# Mutations in a minibinder against flagellar protein FliT from Acidobacteriota

Target sequence: MSDRAVEEALDELEALLSEPLDQMDGERIGAWHLRFRAALSAAERGRGWVDLVARAHALGGRLDQVLGEAISQRDALRRELDVGGLGARALKAYRPR

Starting binder sequence: SEEEELIEELEAAIAAAKSSGSSERAFFPLFDFRISLLTKILKDDDEDDEVTRRLYRRARRLYRSFFSSL

Predicted structure:
Amino acid sequence: MSDRAVEEALDELEALLSEPLDQMDGERIGAWHLRFRAALSAAERGRGWVDLVARAHALGGRLDQVLGEAISQRDALRRELDVGGLGARALKAYRPR
Amino acid sequence: SEEEELIEELEAAIAAAKSSGSSERAFFPLFDFRISLLTKILKDDDEDDEVTRRLYRRARRLYRSFFSSL
Repeated sequence: MSDRAVEEALDELEALLSEPLDQMDGERIGAWHLRFRAALSAAERGRGWVDLVARAHALGGRLDQVLGEAISQRDALRRELDVGGLGARALKAYRPR
Repeated sequence: SEEEELIEELEAAIAAAKSSGSSERAFFPLFDFRISLLTKILKDDDEDDEVTRRLYRRARRLYRSFFSSL
């Protein structure tokens, strides 16, 4: 059933978005993203599609919350580095190679 | 720029959804854009933080504008 891939992708996203922000892996979310695009392309939008769309709306809300937290964490880190006299770019330049 | 191209694609998807009357046709492109943005932030891509915030605010505004009309 071609809509099953969409359901599985939403299950995976829910698990990924449940991880603590500092442990979220951008590479895994990027790989998930490719799978989600493929699943949508193959979707038949059959029986149960309305329920899948409702799940996606709920996960979109969680996604917005995670995005807001990620942006806030980045802003807070930048403020700490500015107080210490170094920007994020300057700090990366001091890292050993 | 790649960011401007992403915003233009999102605006086109929203326009197409409005003309077709299908809210899900706008939702999934907005969803897709937000995932791309999160991925960029998590990979610590050294794009300008101001650019990232501007893209997030614009995507959120487009989402709320479209779905508040439903």

All structures and binding effects described here were computed rather than measured.

## Round 1: Ile35 to Tyr, Thr52 to Ser, Tyr63 to Phe

For these binder mutations, the predicted verdict on binding was unfavorable against the starting design, which remained the reference. Ile35, in the second helix, had packed against target Leu13, Trp32, His33 and Leu63, where tyrosine may have been too bulky. The other two residues, in the third helix, had made little contact. The variant could not be placed reliably, leaving the cause uncertain.

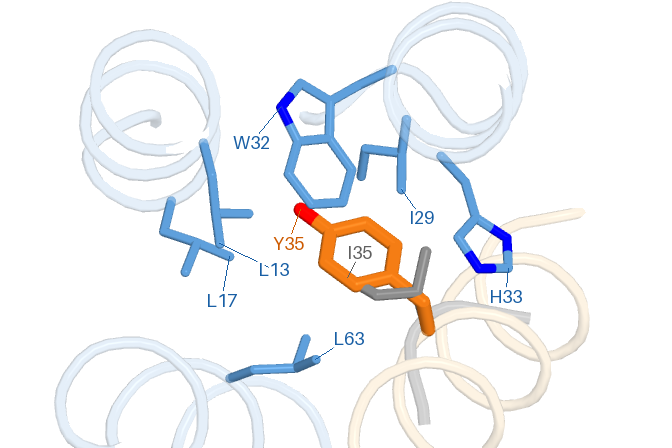
Binder Ile35 to Tyr near target Leu13, Trp32, His33 and Leu63, with the old side chain gray, the new one orange and target residues blue. Only one of the repeated predictions is pictured each time, with dashes for its possible hydrogen bonds; the description keeps to bonds found in a majority of the models.

## Round 2: Phe27 to Lys, Arg34 to Lys, Asp49 to Glu

Predicted binding deteriorated after these mutations, and no dependable complex emerged. Phe27, in the second helix, had rested on target Ala56 and His57, while Arg34 and Asp49 had formed salt bridges. Both charges were preserved, making the lost aromatic ring a plausible, unproven cause.

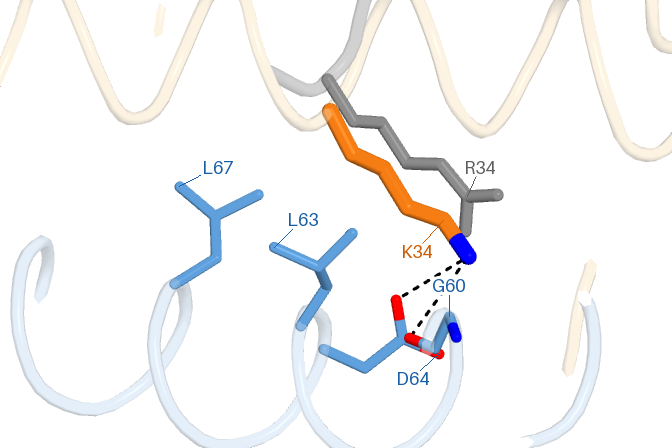
Binder Arg34 to Lys near target Leu63, Asp64 and Leu67.

## Round 3: Phe27 to Asn, Lys43 to Arg

This pair appeared to leave predicted affinity lower, with the binding position unresolved. Arginine retained the charge that had paired binder Lys43 with target Glu27. Small, polar asparagine, however, probably could not reproduce the packing of binder Phe27.

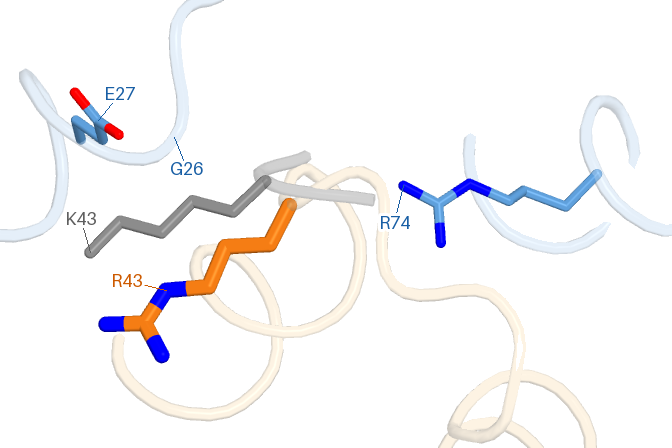
Binder Lys43 to Arg with target Gly26, Glu27 and Arg74.

## Round 4: Glu24 to Asp, Arg34 to Thr, Glu47 to Val

The modelled interaction benefited, and this variant became the reference. In the second helix, Asp24 kept a hydrogen bond to target Trp49 but lost the salt bridge to Arg45. Thr34 retained packing on target Leu63 while giving up Asp64 and Leu67. Loop residue Val47 preserved a backbone hydrogen bond to target Arg74.

The mutated residues thus lost contacts overall. New ones elsewhere, including binder Ile41 with target Arg74 and binder Tyr56 with the target Asp64 side chain, may have compensated.

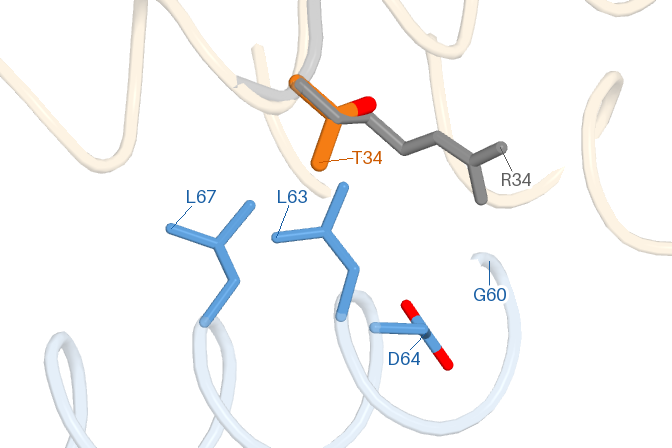
Binder Arg34 to Thr near target Leu63, Asp64 and Leu67.

## Round 5: Ile35 to Ser, Thr52 to Ile

The computed verdict on binding was unfavorable. Serine removed much of the nonpolar bulk facing target Trp32, His33 and Leu63, while isoleucine enlarged a residue lying against target Ile71. Without a reliable complex, their effects could not be separated.

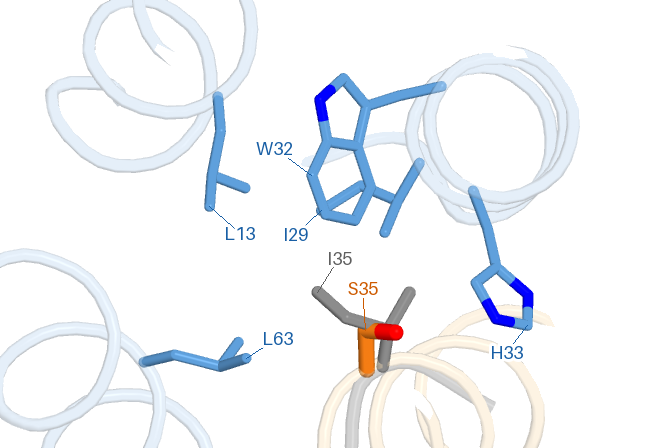
Binder Ile35 to Ser near target Trp32, His33 and Leu63.

## Round 6: Phe31 to Tyr, Asp45 to Phe, Arg60 to Ala

Predicted binding deteriorated sharply, and the binder's placement became uncertain. Phe31, in the second helix, had sat among target Leu13, Phe36, Gly60 and Leu63, nonpolar surroundings that may have disfavored a hydroxyl. Alanine also removed the charge pairing third-helix Arg60 with target Asp64. Loop residue Asp45 had only grazed the target.

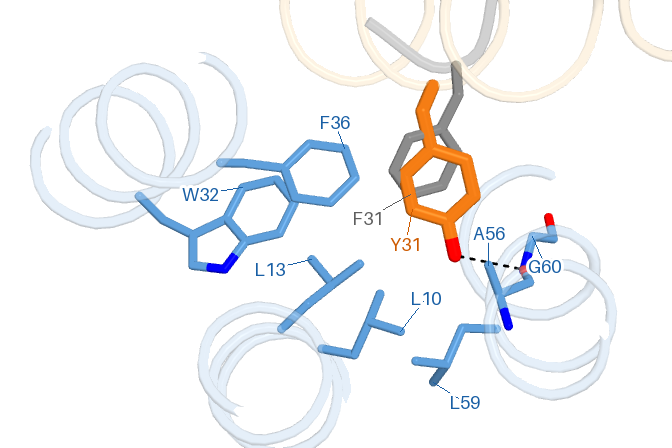
Binder Phe31 to Tyr near target Leu13, Phe36 and Gly60.

## Round 7: Arg25 to Gln, Phe27 to Leu, Leu37 to Gly

These second-helix mutations seemed to leave predicted affinity lower, and gave no trustworthy complex. Glutamine removed a like charge near target Arg45. Any benefit may have been outweighed by losing the Phe27 ring and replacing Leu37, which had packed on target Leu67, with helix-destabilizing glycine.

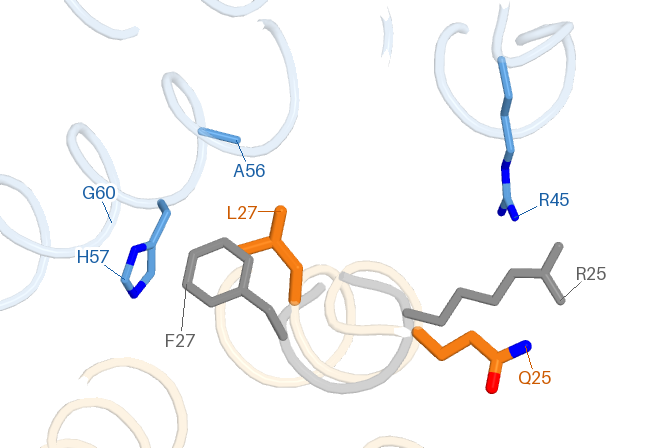
Binder Phe27 to Leu and Arg25 to Gln with target Arg45, Ala56 and His57.

## Round 8: Leu37 to Gly, Val47 to Met, Arg53 to Ile

The modelled interaction suffered. Gly37 scarcely reached target Leu67, and third-helix Ile53 lost the salt bridge to target Asp75. Binder Asp49 also lost its bridges to target Arg74 and Arg78. New contacts from Met47 to those same arginines apparently did not compensate.

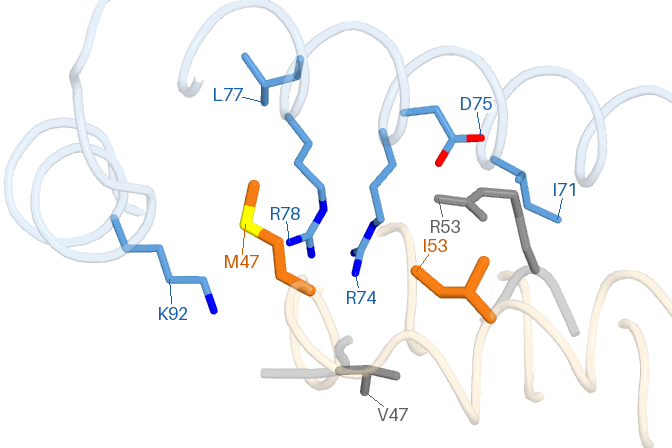
Binder Val47 to Met and Arg53 to Ile near target Ile71, Arg74, Asp75 and Arg78.

## Round 9: Asp45 to Pro, Asp49 to Ser, Tyr56 to Arg

The predicted verdict on binding was strongly favorable, and this variant became the reference. In the third helix, Arg56 preserved tyrosine's packing on target Leu67, Gly68 and Ile71 while adding a salt bridge to Asp64. Arginine's long stem and charged tip probably suited this mixed surface.

Ser49 gave up bridges to target Arg74 and Arg78, but replaced a likely repulsion from Asp75 with a hydrogen bond. Pro45 gained a backbone hydrogen bond to target Arg74. No single mutation could be credited.

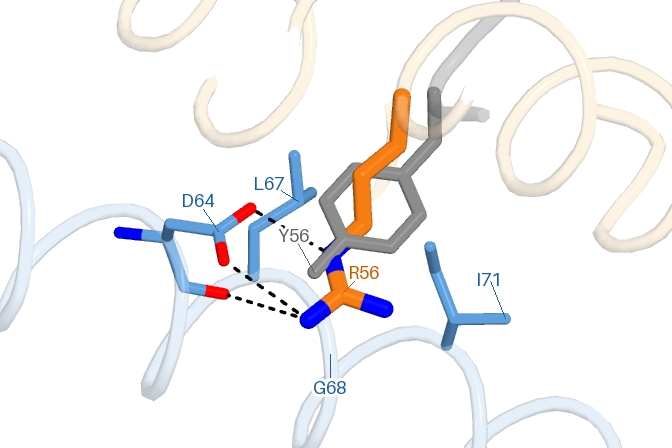
Binder Tyr56 to Arg with target Asp64, Leu67, Gly68 and Ile71.

## Round 10: Ser22 to Asp, Lys43 to Thr

Predicted binding improved, and both mutations were carried into the reference. Loop residue Ser22 had made no stable contact, whereas Asp22 formed a salt bridge with target Arg45. Thr43, in the second helix, still packed on target Gly26 and Glu27 but lost the bridge to Glu27. The new charge pair may have outweighed this and the loss of binder Pro45's hydrogen bond.

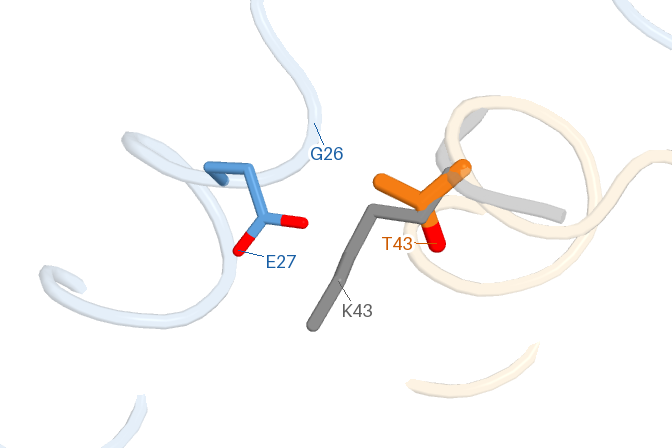
Binder Lys43 to Thr beside target Gly26 and Glu27.

## Round 11: Thr39 to Ile, Arg60 to Gln, Phe67 to Glu

This combination appeared to leave predicted affinity lower. In the second helix, Ile39 turned a marginal contact into packing on target Ile29, Gly30 and His33. In the third, Gln60 exchanged a salt bridge to target Asp64 for a hydrogen bond, and Glu67 lost contact with target His57. These losses probably dominated.

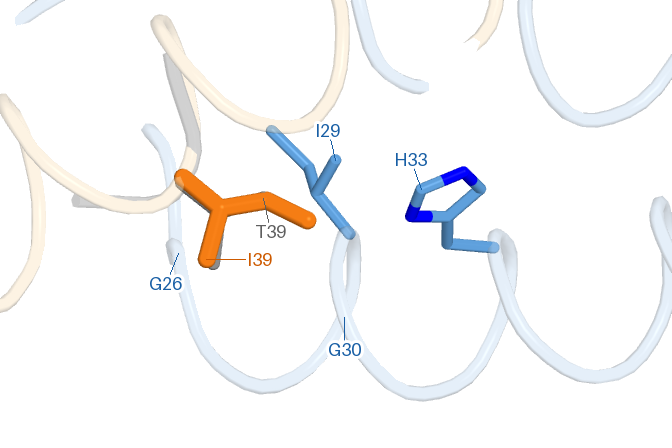
Binder Thr39 to Ile near target Ile29, Gly30 and His33.

## Round 12: Ile35 to Ser, Thr39 to Ile

The modelled interaction was essentially unaffected, and the reference was retained. Ser35 kept target His33 but lost Leu13, Trp32 and Leu63. Ile39, a helical turn away, added packing, and binder Phe31 reached target Trp32. These gains may have offset the smaller side chain, unlike in round 5.

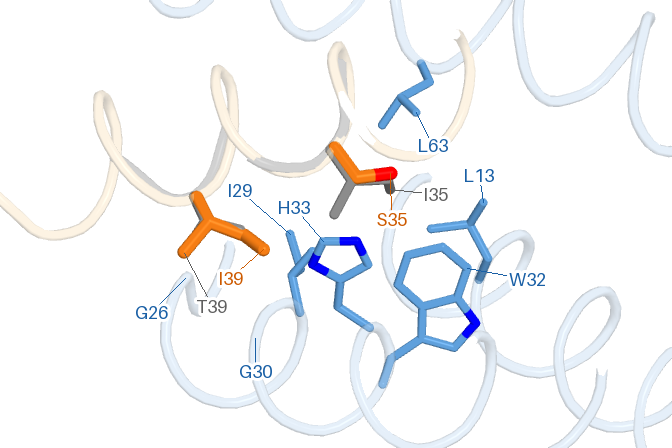
Binder Ile35 to Ser and Thr39 to Ile with target Leu13, Ile29, Trp32, His33 and Leu63.

## Round 13: Arg25 to Glu, Phe27 to Lys

The computed verdict on binding was strongly unfavorable. Glu25 gained a salt bridge to target Arg45 and a hydrogen bond to Trp49, but binder Asp22 and Asp24 lost their bonds there, suggesting competition for the same partners. Lys27 lost target Ala56 and only brushed His57, again pointing to the ring's importance.

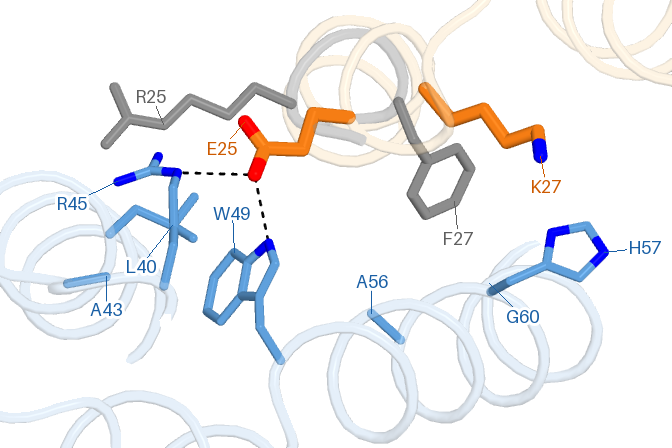
Binder Arg25 to Glu and Phe27 to Lys with target Arg45, Trp49, Ala56 and His57.

## Round 14: Ala12 to Glu, Thr39 to Ile, Phe67 to Glu

Predicted binding deteriorated. Position 12, in the first helix, stayed clear of the target, and Ile39 repeated its added packing. Glu67 still touched target His57, but binder Tyr63 lost its hydrogen bond and packing there, a possible source of the decline.

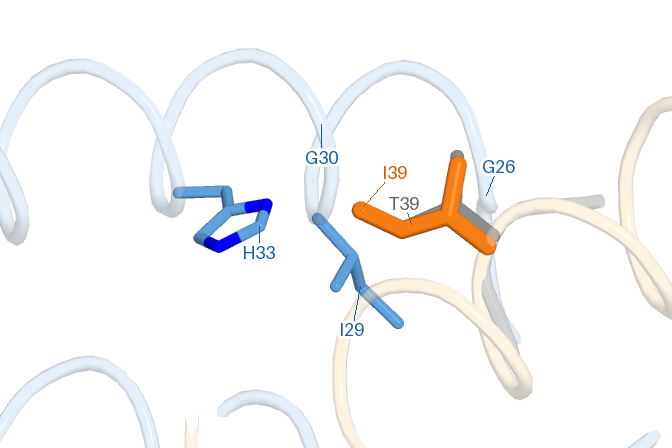
Binder Thr39 to Ile with target Gly26, Ile29, Gly30 and His33.

## Round 15: Ile14 to Val, Ile41 to Ala, Leu70 to Gln

These mutations seemed to leave predicted affinity lower. Binder positions 14 and 70 made no lasting target contact before or after. Ala41, in the second helix, kept a backbone hydrogen bond to target Arg74 but lost packing on Ala70 and Arg74, the likeliest cost.

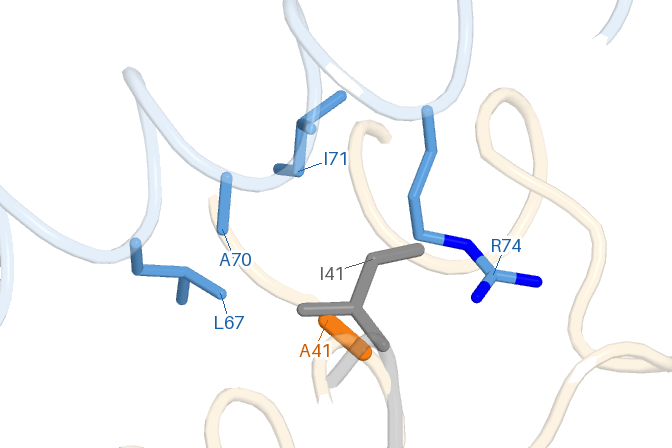
Binder Ile41 to Ala near target Ala70 and Arg74.

## Round 16: Thr39 to Ile, Tyr63 to Thr

The modelled interaction suffered. Ile39 packed as before, but the shorter Thr63 lost tyrosine's hydrogen bond and packing with target His57. Binder Phe67 also lost that histidine, suggesting that the two rings had engaged it together.

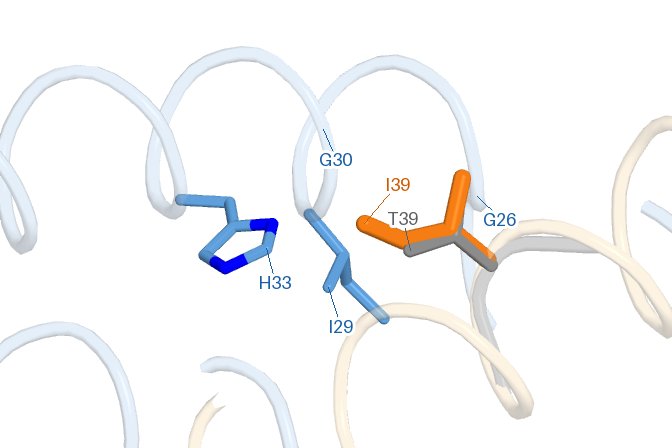
Binder Thr39 to Ile beside target Ile29, Gly30 and His33.

## Final design

The round 10 variant was the best overall, combining the mutations of rounds 4, 9 and 10. Its interface was modelled with confidence, and its predicted binding was far better than that of the starting design.

Final sequence: SEEEELIEELEAAIAAAKSSGDSDRAFFPLFDFTISLLTKILTDPDVDSEVTRRLRRRARRLYRSFFSSL

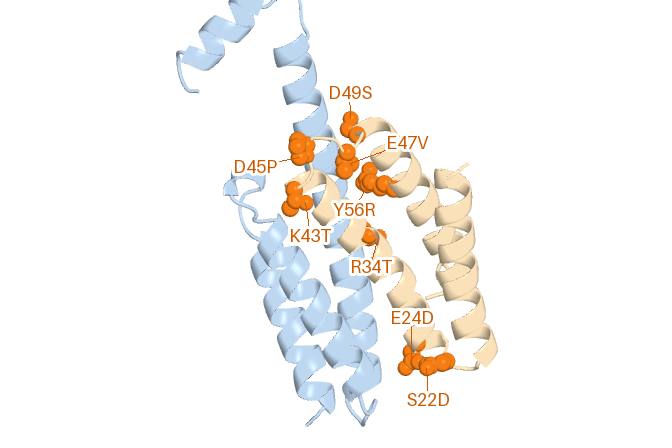
The final complex, with the target pale blue, the binder pale orange and side chains differing from the start as orange spheres.

## What the predictions favored

The predictions favored a nonpolar face on the binder's second helix. Phe28 and Phe31 covered target Phe36 and its surroundings, Leu37 and Leu38 met target Leu67, and Ile41 met target Ala70 and Arg74. Aromatic rings at binder positions 27, 63 and 67 were preferred around target His57.

Complementary polar groups bordered this core: binder Asp22 and Asp24 for target Arg45, binder Arg56 and Arg60 for target Asp64, and binder Ser49 and Arg53 for target Asp75.

Because mutations came in groups, these preferences remained inferences. The results argued against replacing Phe27, adding a hydroxyl at binder position 31 or 35 through tyrosine, shrinking Leu37 or Ile41, or removing the charge of Arg53 or Arg60. Extra contacts alone were insufficient, as no variant carrying binder Ile39 improved predicted binding.